User: A binder for this winged helix DNA-binding domain-containing protein from Lokiarchaeum sp. faces a mostly helical surface where oily side chains lie among charged ones. How does a minibinder cover the first kind without stranding the second away from water?

Target: MEKDPKNIIRDVVENSKKINSKVFTLTRCILLTLMWFNKDGLQFRELKNILNISDGKLKSNLDFLQDIGFIKKIPIRLDQKDMHIYMIEDSGKNELKKIIRWVENIKEVEGMYNE

Starting binder: MSDLLLALAIVIVAVIFFRFFRKVERRLEAGELDGEDFEEIPRELREKFREARRLIRAVREGEGFDYESLQEIIRRNEEEEEQ

Structure prediction before any mutation:
Amino acid sequence: MEKDPKNIIRDVVENSKKINSKVFTLTRCILLTLMWFNKDGLQFRELKNILNISDGKLKSNLDFLQDIGFIKKIPIRLDQKDMHIYMIEDSGKNELKKIIRWVENIKEVEGMYNE
Amino acid sequence: MSDLLLALAIVIVAVIFFRFFRKVERRLEAGELDGEDFEEIPRELREKFREARRLIRAVREGEGFDYESLQEIIRRNEEEEEQ
């Protein structure tokens, strides 16, 4: 089936509206991905070292993701020290899956523009 | 480790395309697009695809993408948001 490039672009734009734009930021998507691949959880300091952003910016993003139920903050005790780890929840994984599906649709568009 | 870096690269690509199409959406809603813009958008899109392929290739070949590269991408993105 032939598709007009204008219709393809319009379809991609319409599909992008189904994604939560407040979650679909670089920092928040990176945080979700890091926590997805680190199922035992990550400490604030570990996330800080990986991203190298200010404490305030990291805390703000983690608080947002926690508030919407995409991650959880868990108190733990290690070597008689109290600390917290962050873990991704199923709802956060599902949001990342939506983003991946959207990108897959864009890759189909690539074939039309390269030929 | 390489699976994580690949997932991060894919997410970065997704965000780049999302921001691009959000700009396209704004232009469409504002009525600012004309025939010349419809030719520019496909050209810009092809450039984005080339950049994405270079990033994914660098990750798969184990060259040029690490946490320092990730940090630089985040830093540039934050500067753009502060503009």
């Amino acid at each position: 089936m032939e598709k007009d490039p204008k219709n393809i672009i319009r379809d991609v734009v319409e599909n992008s509206k189904k994604i939560n734009s407040k979650v679909f930021t670089l920092t928040r998507c990176i945080l979700l991905t890091l926590m997805w691949f680190n199922k035992d959880g990550l400490q604030f300091r570990e996330l800080k070292n990986i991203l190298n952003i200010s404490d305030g910016k990291l805390k703000s993003n983690l608080d947002f993701l926690q508030d919407i139920g995409f991650i959880k903050k868990i108190p733990i005790r290690l070597d008689q020290k109290d600390m917290h780890i962050y873990m991704i929840e199923d709802s956060g994984k599902n949001e990342l899956k939506k983003i991946i599906r959207w990108v897959e649709n864009i890759k189909e568009v690539e074939g039309m523009y390269n030929e | 480790m390489s699976d994580l870096l690949l997932a991060l690269a894919i997410v970065i690509v997704a965000v780049i395309f999302f921001r691009f199409f959000r700009k396209v959406e704004r232009r469409l809603e504002a009525g600012e697009l004309d025939g010349e813009d419809f030719e520019e958008i496909p050209r810009e899109l092809r450039e984005k695809f080339r950049e994405a392929r270079r990033l994914i290739r660098a990750v798969r070949e184990g060259e040029g993408f690490d946490y320092e590269s990730l940090q630089e991408i985040i830093r540039r993105n934050e500067e753009e948001e502060e503009q």

Expert: Each candidate tests that against the reference, the best design so far, and its mutations carry forward only if it improves on it. Every structure and binding effect here is computed rather than measured.

User: Would Phe49Trp/Ile74Arg/Glu78Ala make a stronger or weaker binder?

Expert: Far weaker, by prediction. In binder helix 3, Ile74 rests on target Ile30 and Leu51, whereas arginine meets Leu26 instead. Ala78 gives up the salt bridge to target Lys57, while Trp49 in helix 2 keeps its neighbours and adds target Lys107. Putting charge on an oily patch is a plausible cause, though no mutation is isolated.

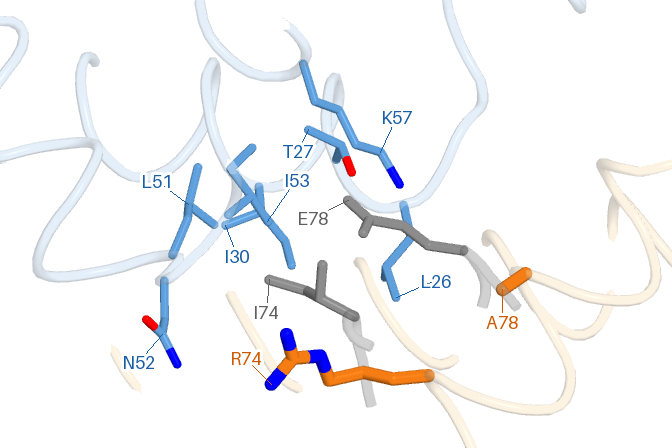
Ile74Arg/Glu78Ala near target Leu26, Ile30, Leu51 and Lys57, with old side chains gray, new ones orange and target residues blue. The close-ups each come from a single predicted structure, whose polar contacts are dashed; only those that persist from model to model count as bonds in the text.

User: True or false: Phe21Glu strengthens binding.

Expert: False; predicted binding is essentially unchanged. This helix 1 position leaves target Val13 and Ile106, keeps Val12 and Trp102, and hydrogen-bonds to Asn15 and the Ser16 backbone. The polar contacts may offset the lost packing.

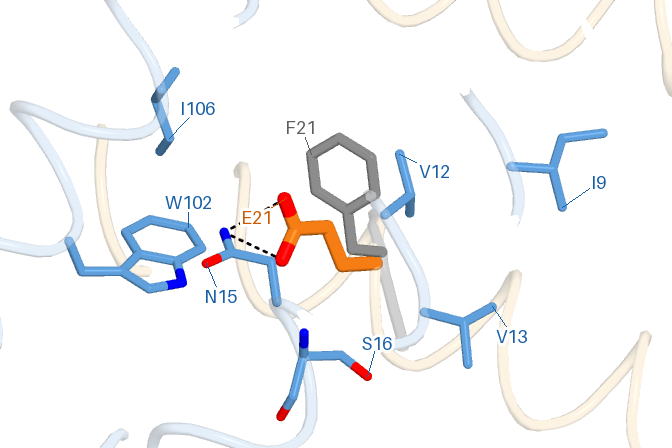
Phe21Glu among target Val12, Val13, Asn15, Ser16, Trp102 and Ile106.

User: Does Phe17His/Phe18Val/Pro42Asp bind less well than the reference?

Expert: No, about as well in the prediction. In helix 1, His17 loses target Trp102, and Val18 loses target Ser16, Ser21 and Phe24. New hydrogen bonds may compensate, from binder Asp42 to target Tyr113 and from binder Arg22 to the target backbone at Ser16 and Ile19.

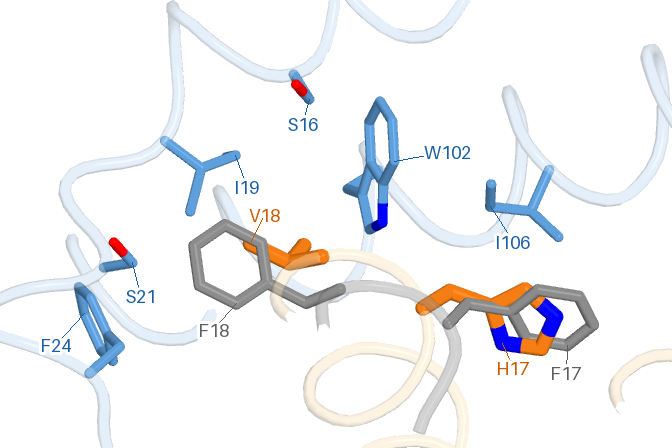
Phe17His/Phe18Val beside target Ile19, Phe24, Trp102 and Ile106.

User: Relative to the reference, is Gln71Thr/Asn77Met/Glu78Met tighter or looser?

Expert: Looser, as modelled. In helix 3, Gln71 hydrogen-bonds to the target backbone at Asn49 and Ile50, while the shorter threonine finds no lasting partner. Both methionines lie against target Leu26, and the bridge to Lys57 disappears. Oily contact there apparently cannot repay the losses.

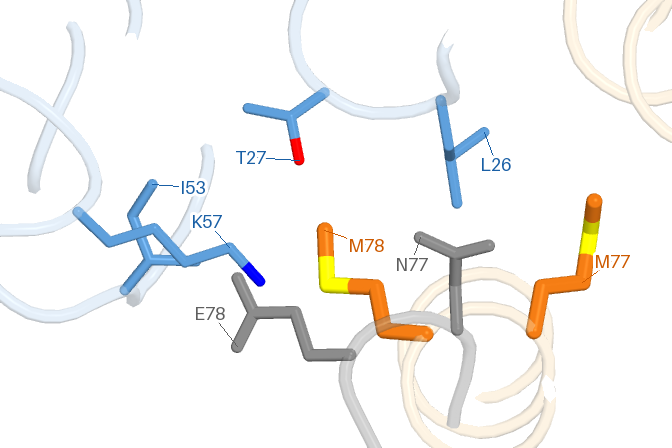
Asn77Met/Glu78Met near target Leu26, Thr27, Ile53 and Lys57.

User: With Tyr67Val/Gln71Ser/Glu78Leu, would you expect stronger or weaker binding?

Expert: Weaker binding is expected. Along helix 3, Val67 loses target Ile50, and Ser71 only grazes it, without glutamine's backbone hydrogen bonds. Leu78 trades target Lys57 for Leu26 and Thr27. The smaller side chains may lack the reach, but the individual costs cannot be separated.

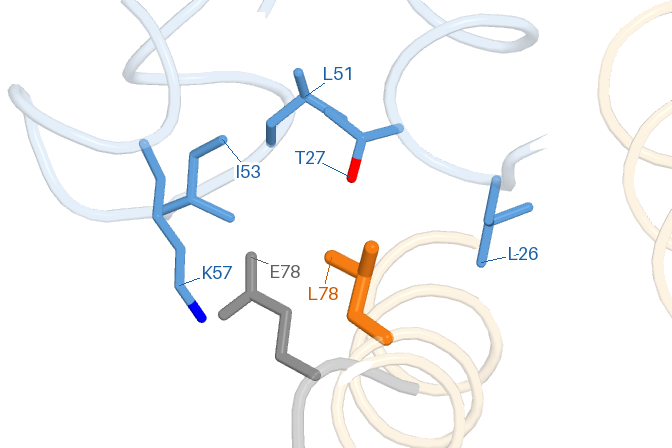
Glu78Leu near target Leu26, Thr27 and Lys57.

User: Is it true that Ile10Glu/Glu25Leu/Asn77Ser improves binding?

Expert: No, computed binding stays about level. In helix 1, Glu10 gains a salt bridge to target Lys107, while Leu25 loses one to target Lys17 but still lies against it and Val13. Binder Ser77 stays on target Leu26. The gain and loss may cancel.

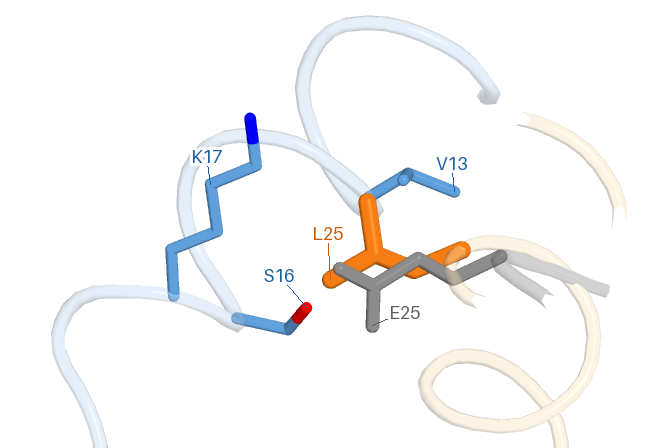
Glu25Leu beside target Val13, Ser16 and Lys17.

User: Does Phe38Trp bind less well than the reference?

Expert: No, it is predicted to bind better, and it becomes the reference. In helix 2, phenylalanine touches target Lys6, and tryptophan also reaches Ile9. The larger ring probably shields more nonpolar surface from water.

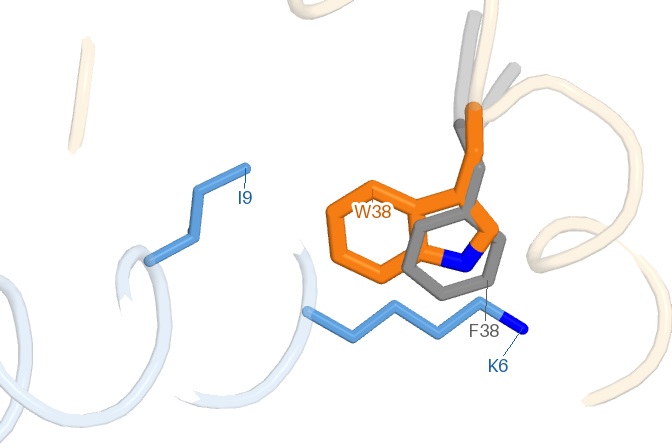
Phe38Trp beside target Lys6 and Ile9.

User: Is Gln71Tyr tighter or looser than that reference?

Expert: Looser, the prediction says. Tyrosine keeps the hydrogen bond to the backbone of target Asn49 but loses the one to Ile50, and binder Leu70 comes off target Ile30. Glutamine's flexible amide seems to fit this backbone better than a bulky ring does.

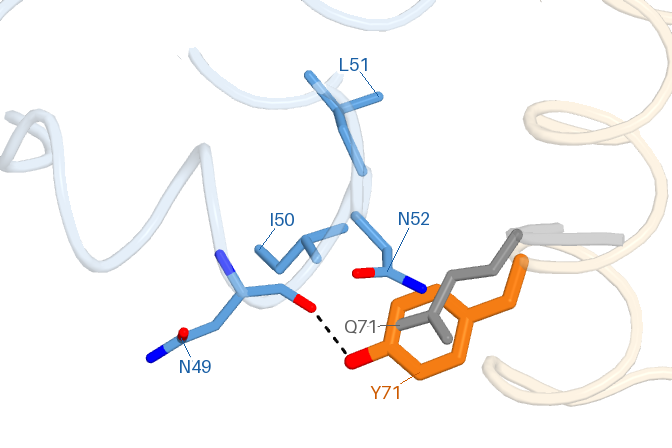
Gln71Tyr beside target Asn49, Ile50, Leu51 and Asn52.

User: If Ile12Val/Pro42Glu/Glu78Asp were made, would the binder be stronger or weaker?

Expert: Stronger, as computed, so these mutations join Phe38Trp in the reference. Binder Asp78 keeps the salt bridge to target Lys57 and also nestles against it. Binder Glu42 stays on target Tyr113, while binder Val12 mostly withdraws from target Leu26. Elsewhere, binder Val24 and Leu45 gain target Val13 and Ile9 respectively, though binder Glu82 loses its bridge to Lys57. The helices may settle better overall, but no single mutation can take the credit.

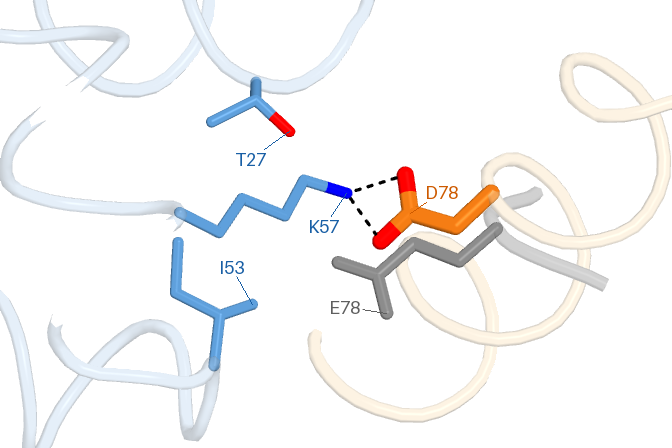
Glu78Asp near target Thr27, Ile53 and Lys57.

User: True or false: Gly35Glu strengthens binding.

Expert: False; modelled binding hardly changes. Glycine in helix 2 has no stable target partner, and glutamate forms a salt bridge with target Lys6. The pairing may only repay the cost of drawing both charges from water.

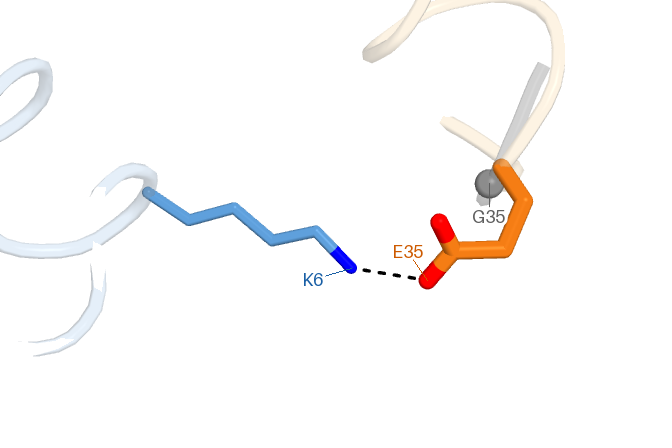
Gly35Glu beside target Lys6.

User: Does Leu8Met/Leu28Ile/Phe49Ile bind less well than the reference?

Expert: Yes, less well by prediction. In helix 1, Met8 keeps target Ile30 and Leu34 but loses Thr33, and Ile28 drops a faint contact with target Arg10. In helix 2, Ile49 no longer reaches target Ile106. Poorer packing at binder position 8 or 49 could account for it.

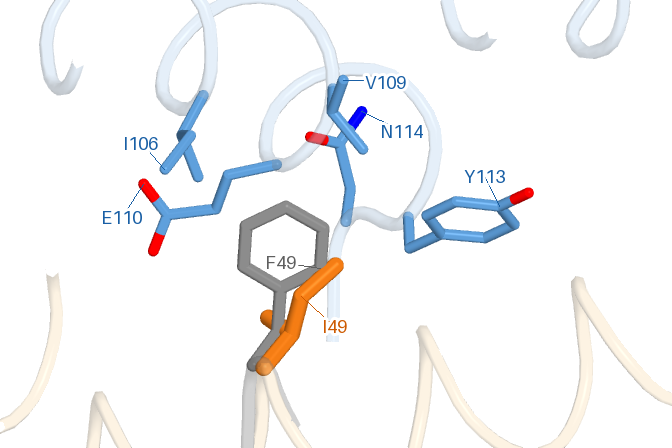
Phe49Ile near target Ile106, Glu110 and Tyr113.

User: Against the reference, is Trp38Ala/Glu42Leu/Arg46Val tighter or looser?

Expert: It is predicted to be looser. In helix 2, Trp38 spans target Lys6, Ile9 and Arg10, whereas alanine meets just Pro5 and Lys6. Leu42 adds target Pro5, Ile8 and Ile9, and Val46 adds target Asn114, but binder Phe21 and Val24 lose target Val13. Removing the ring is a likely cost, given its benefit alone.

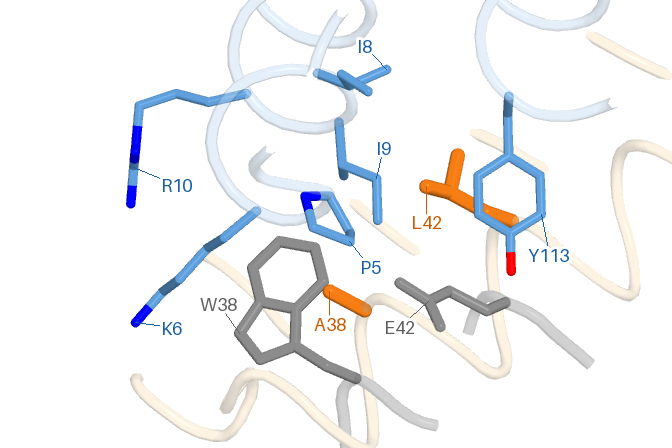
Trp38Ala/Glu42Leu among target Pro5, Lys6, Ile8, Ile9, Arg10 and Tyr113.

User: Would Val15Ile give a stronger or weaker binder?

Expert: Neither; the prediction is comparable to before. This helix 1 position still sits on target Phe24, Thr25 and Leu26 but loses Cys29. The extra carbon finds no new partner.

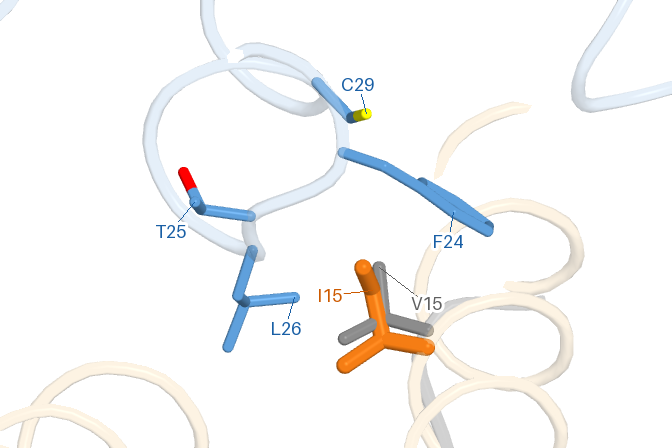
Val15Ile beside target Phe24, Thr25, Leu26 and Cys29.

User: True or false: Arg46Phe improves binding.

Expert: False; expected binding is much the same. Arginine in helix 2 leans on target Tyr113, while phenylalanine only brushes Tyr113 and Asn114. That suggests the original contact contributes little.

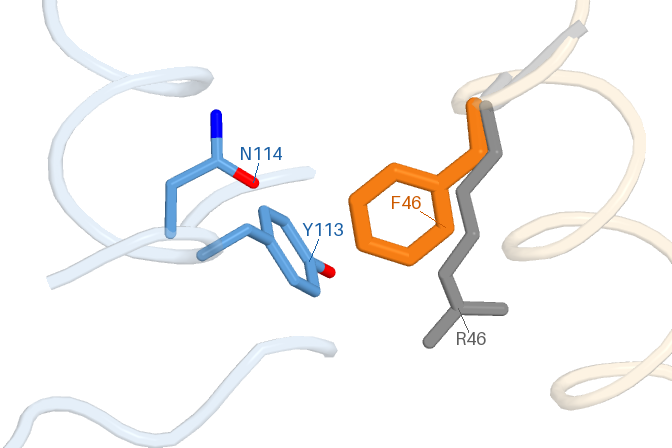
Arg46Phe near target Tyr113 and Asn114.

User: Is Leu28Ala a poorer binder than the reference?

Expert: No, it is modelled to bind about as well. Leucine in helix 1 merely skims target Arg10, and alanine has no persistent contact. Binder Val24, Trp38 and Leu45 also shed some packing, and the contacts don't explain why that costs so little.

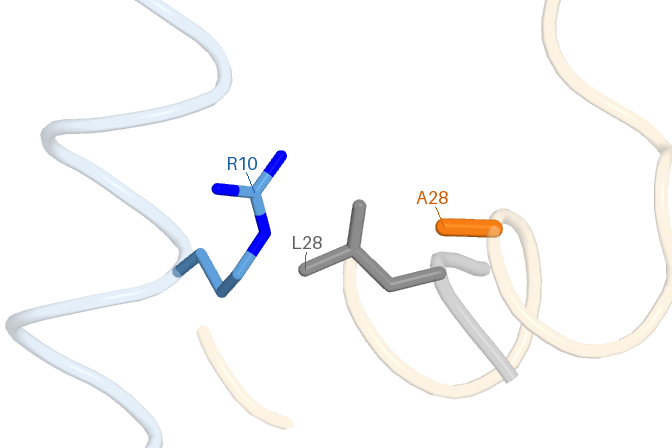
Leu28Ala near target Arg10.

User: Is Asp3Pro/Glu25Ala/Gly35Glu tighter or looser than the reference?

Expert: Neither; predicted affinity roughly matches. In helix 1, position 3 scarcely meets target Phe37 either way, and Ala25 loses the salt bridge to target Lys17. Binder Glu29 takes over that bridge, which may cushion the loss, and binder Glu35 again pairs with target Lys6.

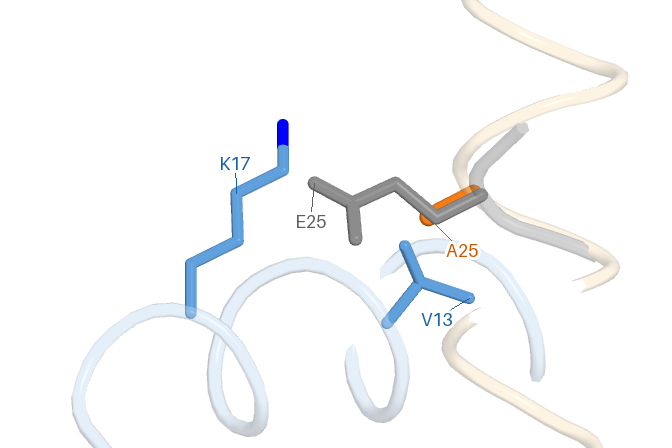
Glu25Ala beside target Val13 and Lys17.

User: Would you call Leu45Met/Arg53Gln/Ile74Glu stronger or weaker?

Expert: Far weaker, as computed. Binder Glu74 leaves target Ile30 and Leu51 for Leu26, and its helix 3 neighbours Leu70 and Gln71 lose contacts too. In helix 2, Met45 adds target Val109, while Gln53 reduces the salt bridge with target Glu110 to a hydrogen bond and loses Asn114. Either charge at binder position 74 accompanies a large predicted loss, suggesting a need for a nonpolar side chain, though neither appears alone.

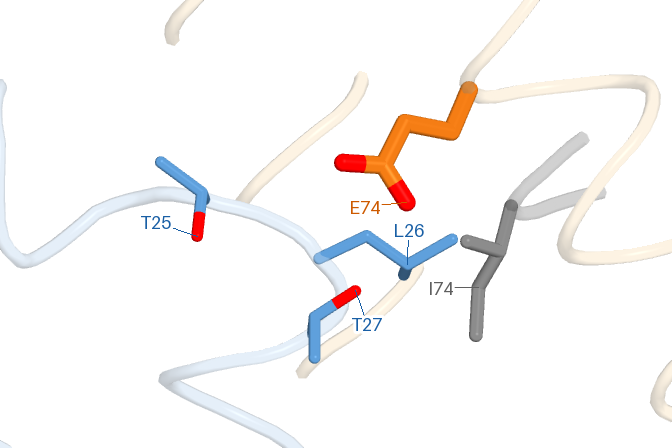
Ile74Glu near target Thr25, Leu26 and Thr27, with the old binder overlaid on the new pose.

User: True or false: Phe21Met strengthens binding.

Expert: False; predicted binding is about the same. Methionine in helix 1 retains target Val12, Val13 and Trp102 while losing Ile9 and Ile106. As with glutamate here, the ring seems dispensable.

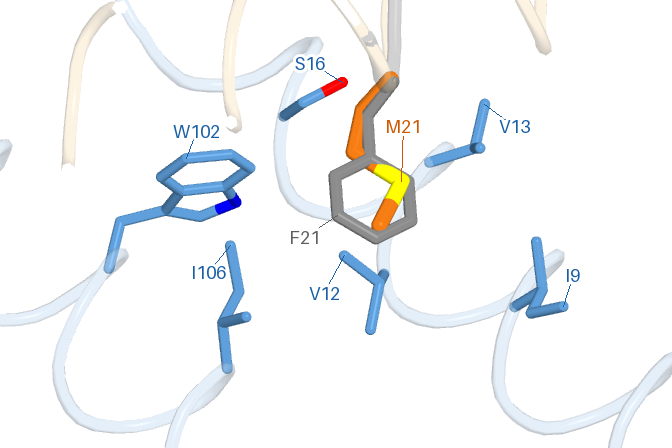
Phe21Met among target Ile9, Val12, Val13, Trp102 and Ile106.

User: Which candidate comes out best overall?

Expert: The one carrying Ile12Val/Phe38Trp/Pro42Glu/Glu78Asp, which is predicted to bind better than the start and has a confidently modelled interface.

Final binder: MSDLLLALAIVVVAVIFFRFFRKVERRLEAGELDGEDWEEIERELREKFREARRLIRAVREGEGFDYESLQEIIRRNDEEEEQ

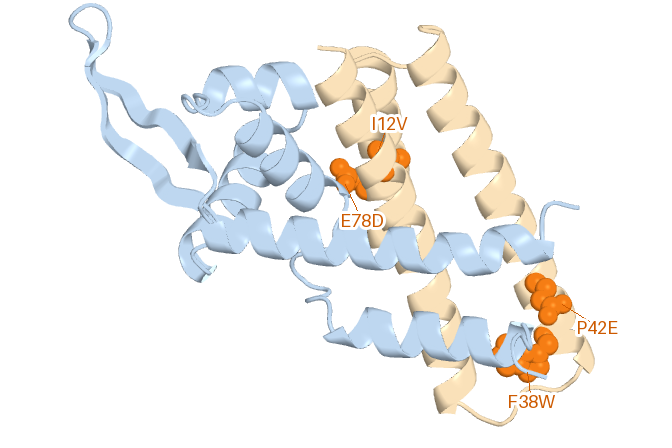
The final complex, with the target pale blue, the binder pale orange and side chains that differ from the start as orange spheres.

User: What does this target want from a binder?

Expert: The predictions favor broad nonpolar contact with well-placed polar groups. Binder helix 1 lays Leu4, Leu8, Val11 and Val15 along the target stretch from Phe24 to Phe37, and its phenylalanines around target Trp102 tolerate some substitution. In helix 2, the clearest preference is tryptophan at 38, over target Lys6 and Ile9. Binder Phe49 on target Ile106 and binder Arg53 paired with target Glu110 also look worth keeping, although they change only alongside other mutations.

In helix 3, the predictions favor glutamine at 71 for the target backbone, an oily side chain at 74 for target Ile30 and Leu51, and probably an acid at 78 for target Lys57. They argue against charge at binder position 74, a bulky or short replacement at 71 and a small residue at 38, and they give no clear reward for an extra salt bridge to target Lys6.